Engineer: The binder covers a surface of NADPH-dependent F420 reductase, from the Terrabacteria group, where glycine-rich loops and a hydrophobic patch sit among basic side chains.

The target sequence is: MPERSSLRVAIIGGSGHLGLGLARRLHGAGVEVMVGSRDAARAQAAAQSIGLPSDAGRLNVEAARWAAVIVVTVPYDAHRQILESIAPVVSDKVIVDTTVRLGRSGERATPVHGSAAEEARELLPTARIVAGFHTVSAAMLADPAQRPHGHVLLCGDDPSAKERVAEMVRLLGMRAVDTGKLGQAGILESLAGLLLAINRRYKRRDLGIEVAGLD

The starting minibinder is: MKKATLYYEQNGKEIAAYLEVEEVDEDEYEVSVYVEDEEGEFLDPFQIYMNAEGELFLIQNMQIVDEPIGDGDVDLSEIYEDAKEFLKEYVAEQ

Modelled complex:
Amino acid sequence: MPERSSLRVAIIGGSGHLGLGLARRLHGAGVEVMVGSRDAARAQAAAQSIGLPSDAGRLNVEAARWAAVIVVTVPYDAHRQILESIAPVVSDKVIVDTTVRLGRSGERATPVHGSAAEEARELLPTARIVAGFHTVSAAMLADPAQRPHGHVLLCGDDPSAKERVAEMVRLLGMRAVDTGKLGQAGILESLAGLLLAINRRYKRRDLGIEVAGLD
Amino acid sequence: MKKATLYYEQNGKEIAAYLEVEEVDEDEYEVSVYVEDEEGEFLDPFQIYMNAEGELFLIQNMQIVDEPIGDGDVDLSEIYEDAKEFLKEYVAEQ
Repeated sequence: MPERSSLRVAIIGGSGHLGLGLARRLHGAGVEVMVGSRDAARAQAAAQSIGLPSDAGRLNVEAARWAAVIVVTVPYDAHRQILESIAPVVSDKVIVDTTVRLGRSGERATPVHGSAAEEARELLPTARIVAGFHTVSAAMLADPAQRPHGHVLLCGDDPSAKERVAEMVRLLGMRAVDTGKLGQAGILESLAGLLLAINRRYKRRDLGIEVAGLD
Repeated sequence: MKKATLYYEQNGKEIAAYLEVEEVDEDEYEVSVYVEDEEGEFLDPFQIYMNAEGELFLIQNMQIVDEPIGDGDVDLSEIYEDAKEFLKEYVAEQ
């Protein structure tokens, strides 16, 4: 039996591909999980689809209020609105921002003001922001027969928050790699774009990134 | 770049889908789809990429996936099929 944890994790926007994959794997590892959505019925259906009771699917703010660690798995277009909706309940909580801020397709804008994760820090100044999971495949997580692969690259300004997220990553059966302060987030987010291009070129959907030589 | 707006009615609500097609490399095309619900929120965007061989890849939130999933009460499946046809029509005109 893997190492048990009393960790309570909310997956915000968790009815999507990455969110469901994370929720399924964490639940399978014995972690208490809630799936959040802006639509309660969709959240309930999403929870049931991965073997959770329907009442583990909640509105985002309810899941965030309950959780010790909040994982945000929304597209960038929804990022600000979702973060604002949970802002009343996130003081001192660890927030893992998986959001990727890249420009429009065909016009790859260089990030002008950093990253989605740094925006999260500005919007939620009392929360402890950790950026990560940008290169973790939802397809890999969704396949219960597939062993996890690839590193989870993390960055953030709070060492204890990063260690909390590393604990969650270990329960997923993966390795966290600390890349430094939150200012690194723009680079981590951009790696998602590179990995997407590699996946398309090799006709894959489950590729990851590992730091070769790291023991 | 070619743009379109498609309108849908689902469960008594008006849904707008905004499509933008462009050539992203030689003989490679992509349609970006933004969905606006009745409250005016842009949620559940996705892209459909066509490689030089004409193969289609659905991309949502930086993941290559088999079907689009929404975080709201919007059913994306009809929008996805229409977006594929829009992309194919654009490419056929090139």

Analyst: The structures are computed, and each mutation's effect is inferred from a prediction rather than measured. Mutated positions are always the binder's, and the residues they contact are the target's.

Engineer: The first trial makes E53→M and V65→G, in loops. E53 grazes target K203, and V65 rests against H17. Which binds more strongly, variant or start?

Analyst: The start, by far, in the prediction. The variant has no reliable placement. Glycine may sacrifice H17 packing and loosen the loop, though E53→M could contribute.

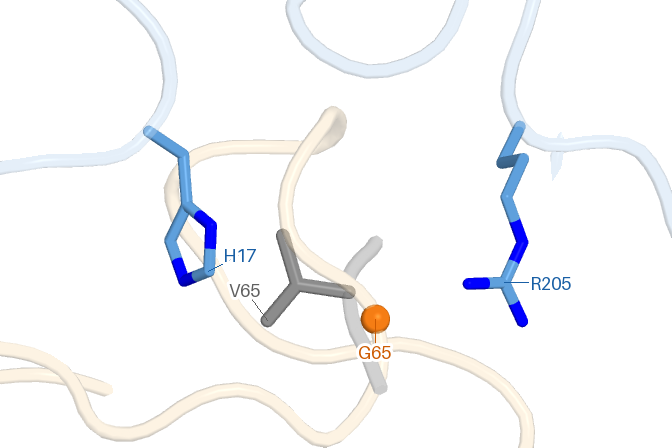
V65→G overlaid on the earlier pose, with the old side chain gray, the new residue orange, and target H17 and R205 blue. Here and below, any dashes link polar atoms that lie close in one sampled model; the discussion ignores those that don't recur across predictions.

Engineer: V65→L changes that H17 contact too, alongside G70→K, where the loop backbone hydrogen-bonds to R42. Harmful or helpful?

Analyst: Harmful, the prediction suggests. L65 keeps H17 and adds a backbone bond to R205, but K70 has no lasting partner. Binder E67 and D71 lose hydrogen bonds, so the loop probably shifts.

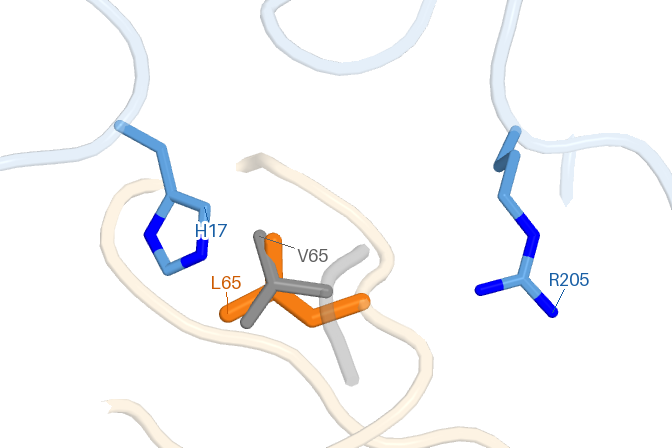
V65→L beside target H17 and R205.

Engineer: Next come Y34→N, N61→V, M62→V and Q63→H. Strand residue Y34 brushes D77 and R104. In the loop, N61 meets P75, M62 meets V100, L102 and L196, and Q63 bonds to the V136 and A138 backbone. Is this a stronger partner?

Analyst: No, a far weaker one is predicted, with no dependable pose. Lost hydrophobic reach and backbone bonds are plausible causes, but no mutation is isolated.

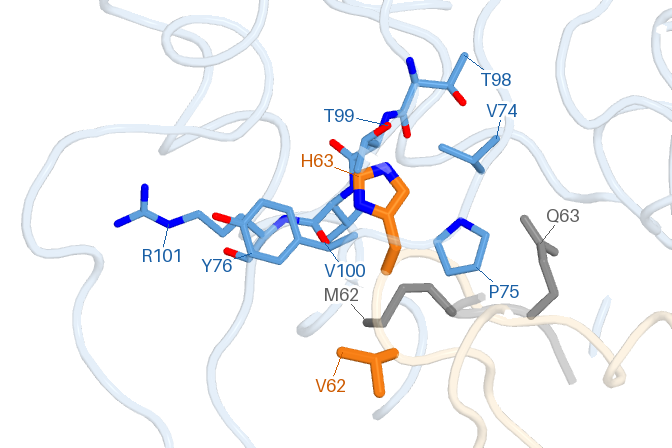
Q63→H and M62→V overlaid on the earlier pose, near target P75 and V100.

Engineer: Take N61→Y, I64→D, D66→E and I69→T, all in loops. N61 touches P75, I64 nestles against L196, N199, R200 and R205, D66 pairs with R205, and I69 touches H17. Is binding better?

Analyst: It's predicted to be much worse, and the placement is uncertain. Putting a charge into I64's packing site is one suspect.

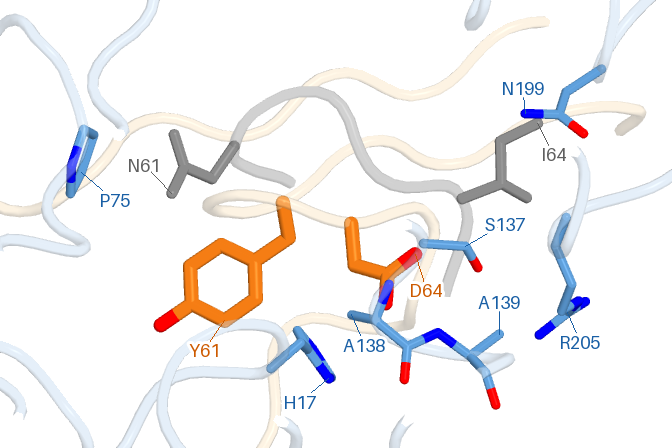
I64→D and N61→Y overlaid on the earlier pose, near target P75, N199 and R205.

Engineer: How do D37→Y, L43→I, E55→K and I64→N rank against the start? On the strands, D37 pairs with R38, L43 skims it, and E55 pairs with K203. I64 lies against the L196 helix.

Analyst: The start is expected to bind far more strongly. The variant finds no convincing pose, perhaps because it gives up both charge pairing and hydrophobic packing.

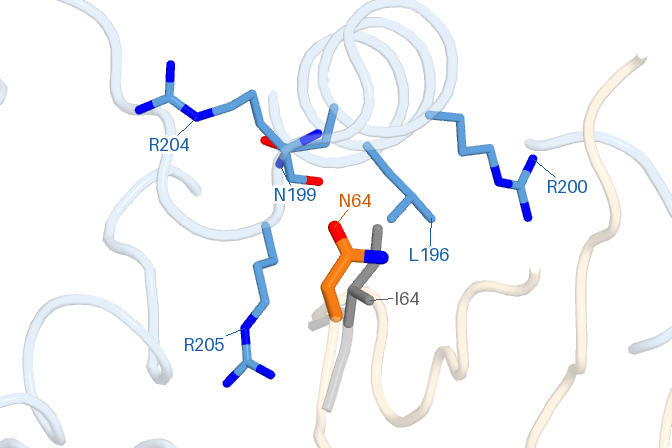
I64→N among target L196, N199, R200 and R205.

Engineer: E30→L replaces a strand residue salt-bridged to R200, and M62→F changes the contact with V100, L102 and L196. Do they hurt or help?

Analyst: They help, by the prediction, making this the current lead. L30 lies against G106 and E107, F62 against V100 and L102, and binder V24 reaches E107. A rigid ring may suit the hydrophobic patch, but either mutation could be responsible.

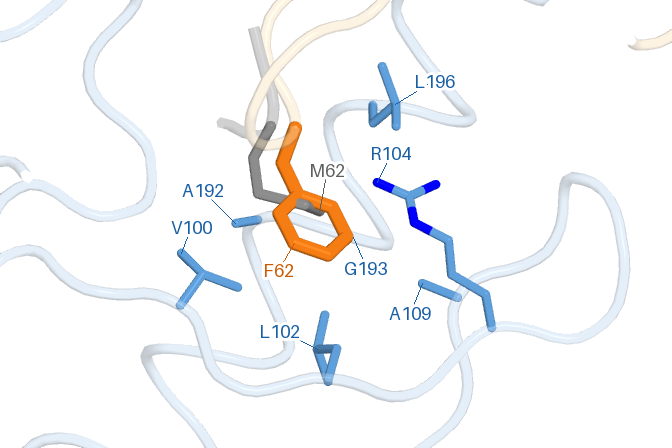
M62→F with target V100, L102 and L196.

Engineer: On that lead come P45→T, Y49→F, I69→S and D73→G. Strand residue P45 grazes D77, and Y49 leans on R200. In the loop, I69 covers G16 and H17, and D73 sits near D39. Does the target get a stronger partner?

Analyst: Yes, as modelled, and all are carried forward. S69 keeps H17 and bonds to the S15 backbone, F49 keeps R200, and T45 and G73 make only glancing contacts. Binder Y34 and F42 gain packing around D77. The new bond may help, as may removing repulsion from D39.

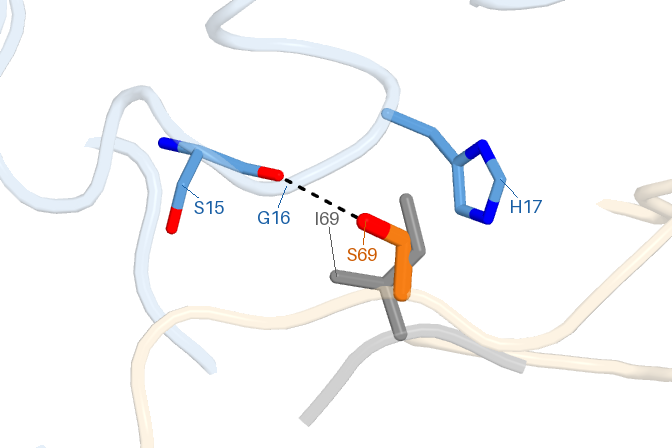
I69→S beside target S15, G16 and H17.

Engineer: Now F62→Y and V65→K. F62 contacts V100, L102, G193 and L196, and V65 contacts H17. Does binding improve?

Analyst: No, predicted binding falls. Both keep their contacts and Y62 adds A192, but binder E67 and S69 lose hydrogen bonds. A hydroxyl in the hydrophobic patch or a charge beside H17 may be unwelcome.

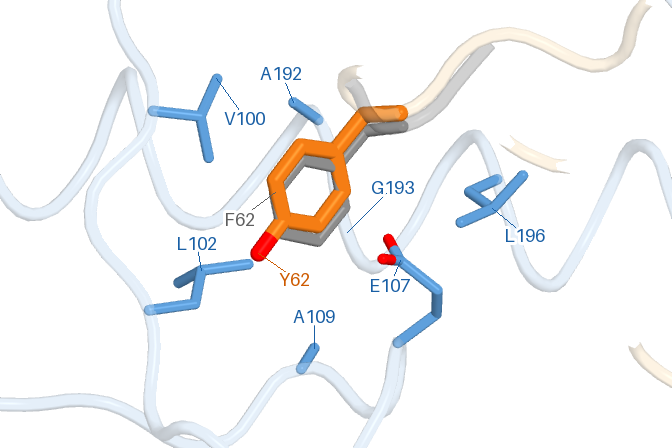
F62→Y with target V100, L102, A192 and L196.

Engineer: I64→V trims the side chain on the L196 helix. D71→N neutralizes a loop residue that salt-bridges R38 and hydrogen-bonds to S15 and S37. Which ranks higher, variant or current lead?

Analyst: The lead has the stronger predicted binding. V64 retains only R205, while N71 bonds to S15 and the G16 backbone but loses S37 and R38. Shorter reach and lost charge could both matter.

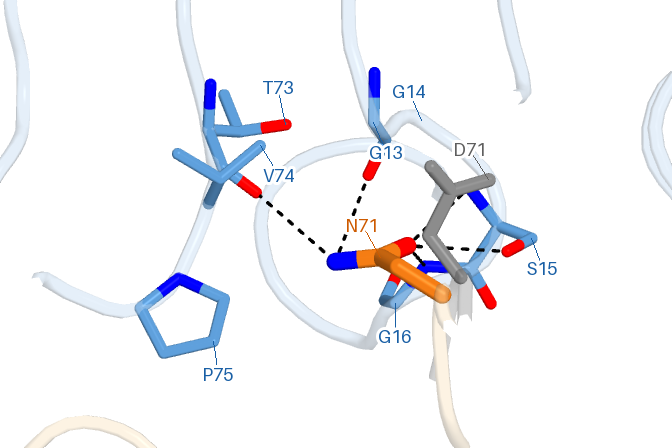
D71→N near target G13, S15 and G16.

Engineer: F49→K replaces the ring against R200, and D75→E alters a loop residue with no regular partner. Harmful or helpful?

Analyst: Harmful, as computed. K49 salt-bridges E107 instead, and E75 just reaches R42. Binder E55 and F57 lose packing against K203, suggesting the new charge pair doesn't repay the lost packing.

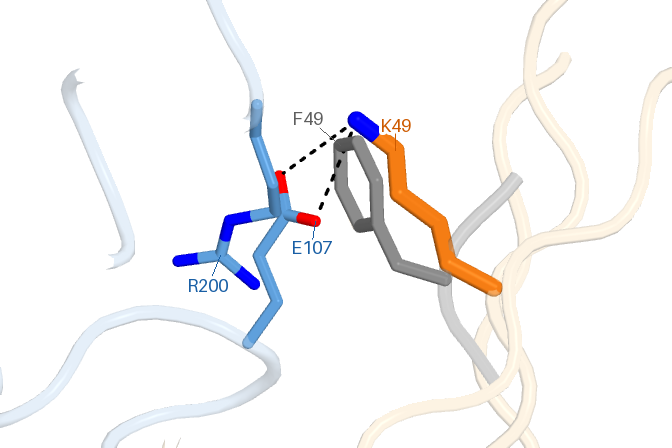
F49→K with target E107 and R200.

Engineer: Do N51→D and G72→A make a stronger partner? Strand residue N51 lightly touches K203, as loop residue G72 does R38.

Analyst: Yes, a stronger one is predicted, and it becomes the current lead. D51 salt-bridges K203, while A72 only brushes R38 and R42. Binder D71 trades its S15 bond for a backbone bond to S37. The salt bridge is a plausible reason, though alanine might also steady the loop.

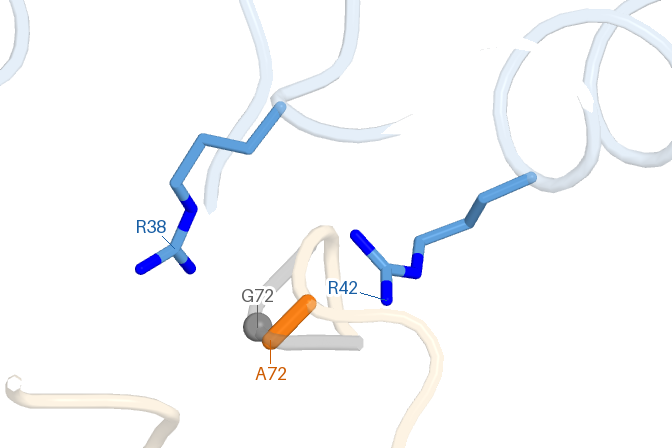
G72→A beside target R38 and R42.

Engineer: Consider I59→Y and P68→K. I59 sits on a strand against L196, and loop residue P68 skims H17. Is binding better or not?

Analyst: Not better, and the predicted drop is large. Y59 keeps L196 and bonds to R200, while K68 has no stable contact. Binder V24 loses G106 and E107, and E67 loses its H17 bond. Extra bulk or the loss of proline's rigidity may displace them.

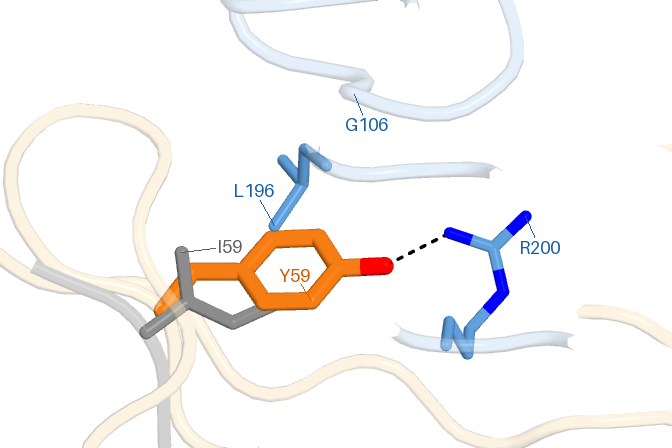
I59→Y with target G106, L196 and R200.

Engineer: Rank E20→T with E55→D against the current lead. Both are on strands, where E20 has no steady partner and E55 both lies against and salt-bridges K203.

Analyst: They look equivalent in the prediction, so the lead stays. D55 keeps the salt bridge and binder E53 gains one to K203, though Q60 loses its H17 bond. Charge seems to matter more than length at 55.

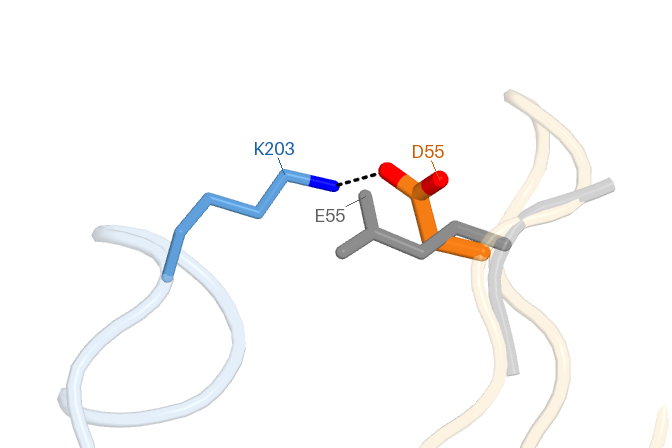
E55→D beside target K203.

Engineer: E53→D is in a loop and K88→L in the helix. Neither old residue holds a target contact. Helpful or harmful?

Analyst: Neither, as modelled, and neither is kept. D53 pairs with K203, L88 makes no lasting contact, and binder Q60 loses its H17 bond. Another acid may add little when K203 already has partners.

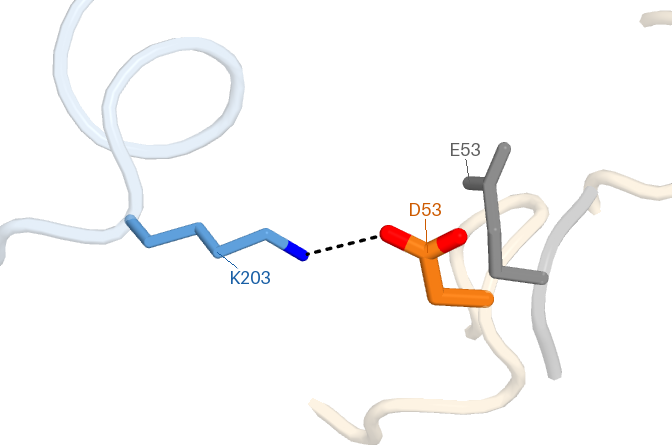
E53→D beside target K203.

Engineer: E55→D, shortening that K203 partner, now comes with D75→E at the uncontacted loop position. Is this a stronger binder?

Analyst: No, an equivalent one is predicted, and the lead stands. D55 and binder E53 pair with K203, while E75 stays unengaged. Either acid apparently serves at 55.

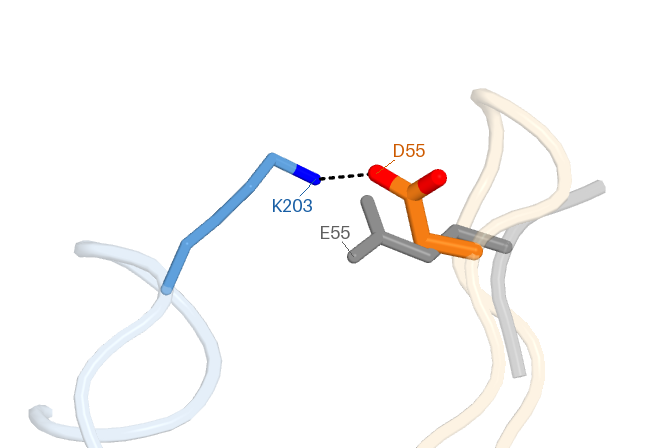
E55→D with target K203.

Engineer: What about Y34→R, F57→W, I64→F and D71→L? Y34 touches D77, strand residue F57 touches R200, I64 sits on the L196 helix, and D71 holds G13, S37 and R38. Is binding better?

Analyst: It's predicted to be worse. R34 pairs with D77, W57 moves to K203 and R205, and F64 keeps isoleucine's partners. L71 meets G13 and P75 without the R38 salt bridge, and binder L43 also loses R38. That may be the cost, though it isn't isolated.

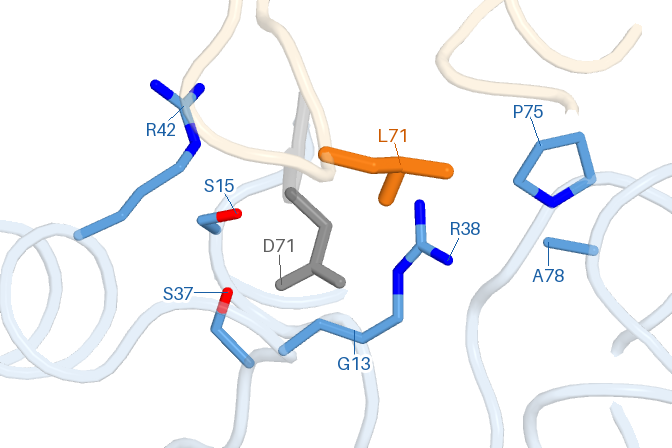
D71→L among target G13, S37, R38 and P75.

Engineer: Then E22→D, F42→Y, I64→Q and D71→Y. Strand residue E22 pairs with R104. Loop residue F42 covers P75, D77 and A78, and its backbone bonds to R38. I64 and D71 sit as before. Which is stronger, variant or current lead?

Analyst: The lead, by a wide predicted margin. D22 keeps its salt bridge and Y42 its packing, but Q64 retains only R205, and Y71 lies against G13, V74 and P75. Binder positions 42, 43 and 71 all release R38, which probably compounds the lost helix packing.

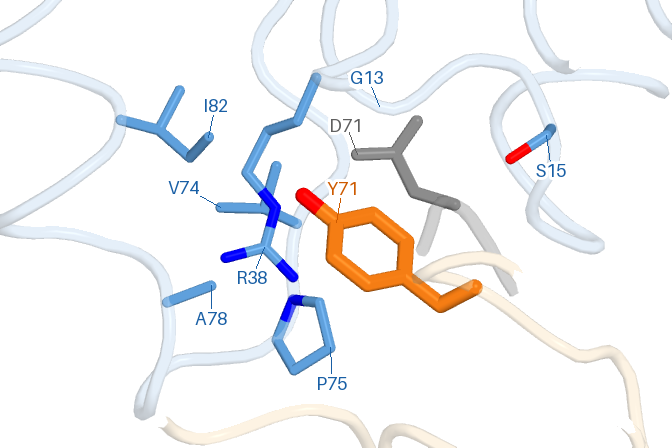
D71→Y among target G13, R38, V74 and P75.

Engineer: Which design is best overall?

Analyst: The one carrying E30→L, P45→T, Y49→F, N51→D, M62→F, I69→S, G72→A and D73→G. Its modelled interface is confident, and it is predicted to bind far better than the start.

Its sequence is: MKKATLYYEQNGKEIAAYLEVEEVDEDEYLVSVYVEDEEGEFLDTFQIFMDAEGELFLIQNFQIVDEPSGDAGVDLSEIYEDAKEFLKEYVAEQ

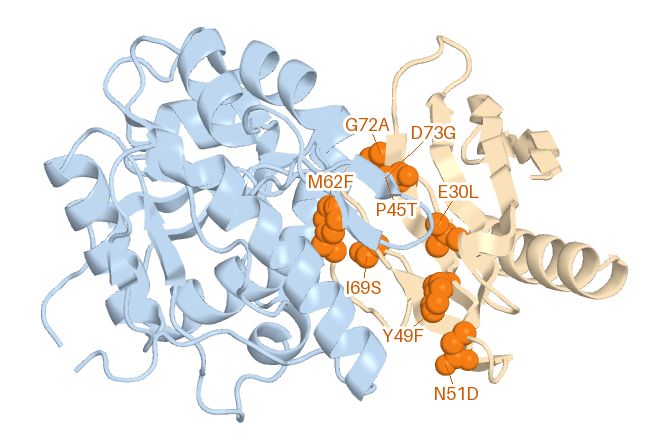
The final complex, with the target pale blue, the binder pale orange, and side chains changed from the start as orange spheres.

Engineer: What does this target want from a binder?

Analyst: The predictions favor a hydrophobic center, with binder F62 against target V100 and L102, I59 and I64 against L196, and F49 and F57 against R200. Around it, they favor acids facing basic target residues: D71 at R38, D51 and either acid at position 55 for K203, D66 at R205, and E22 at R104. Binder Q63 bonds to target backbone, while V65 and the small S69 rest against H17.

They disfavor replacing I64 or D71, adding lysine at 49 or 65, and placing tyrosine at 59 or 62, although those mutations always came with others. A new contact alone is no guarantee, since several variants gain one, lose established contacts elsewhere, and are predicted to bind less well.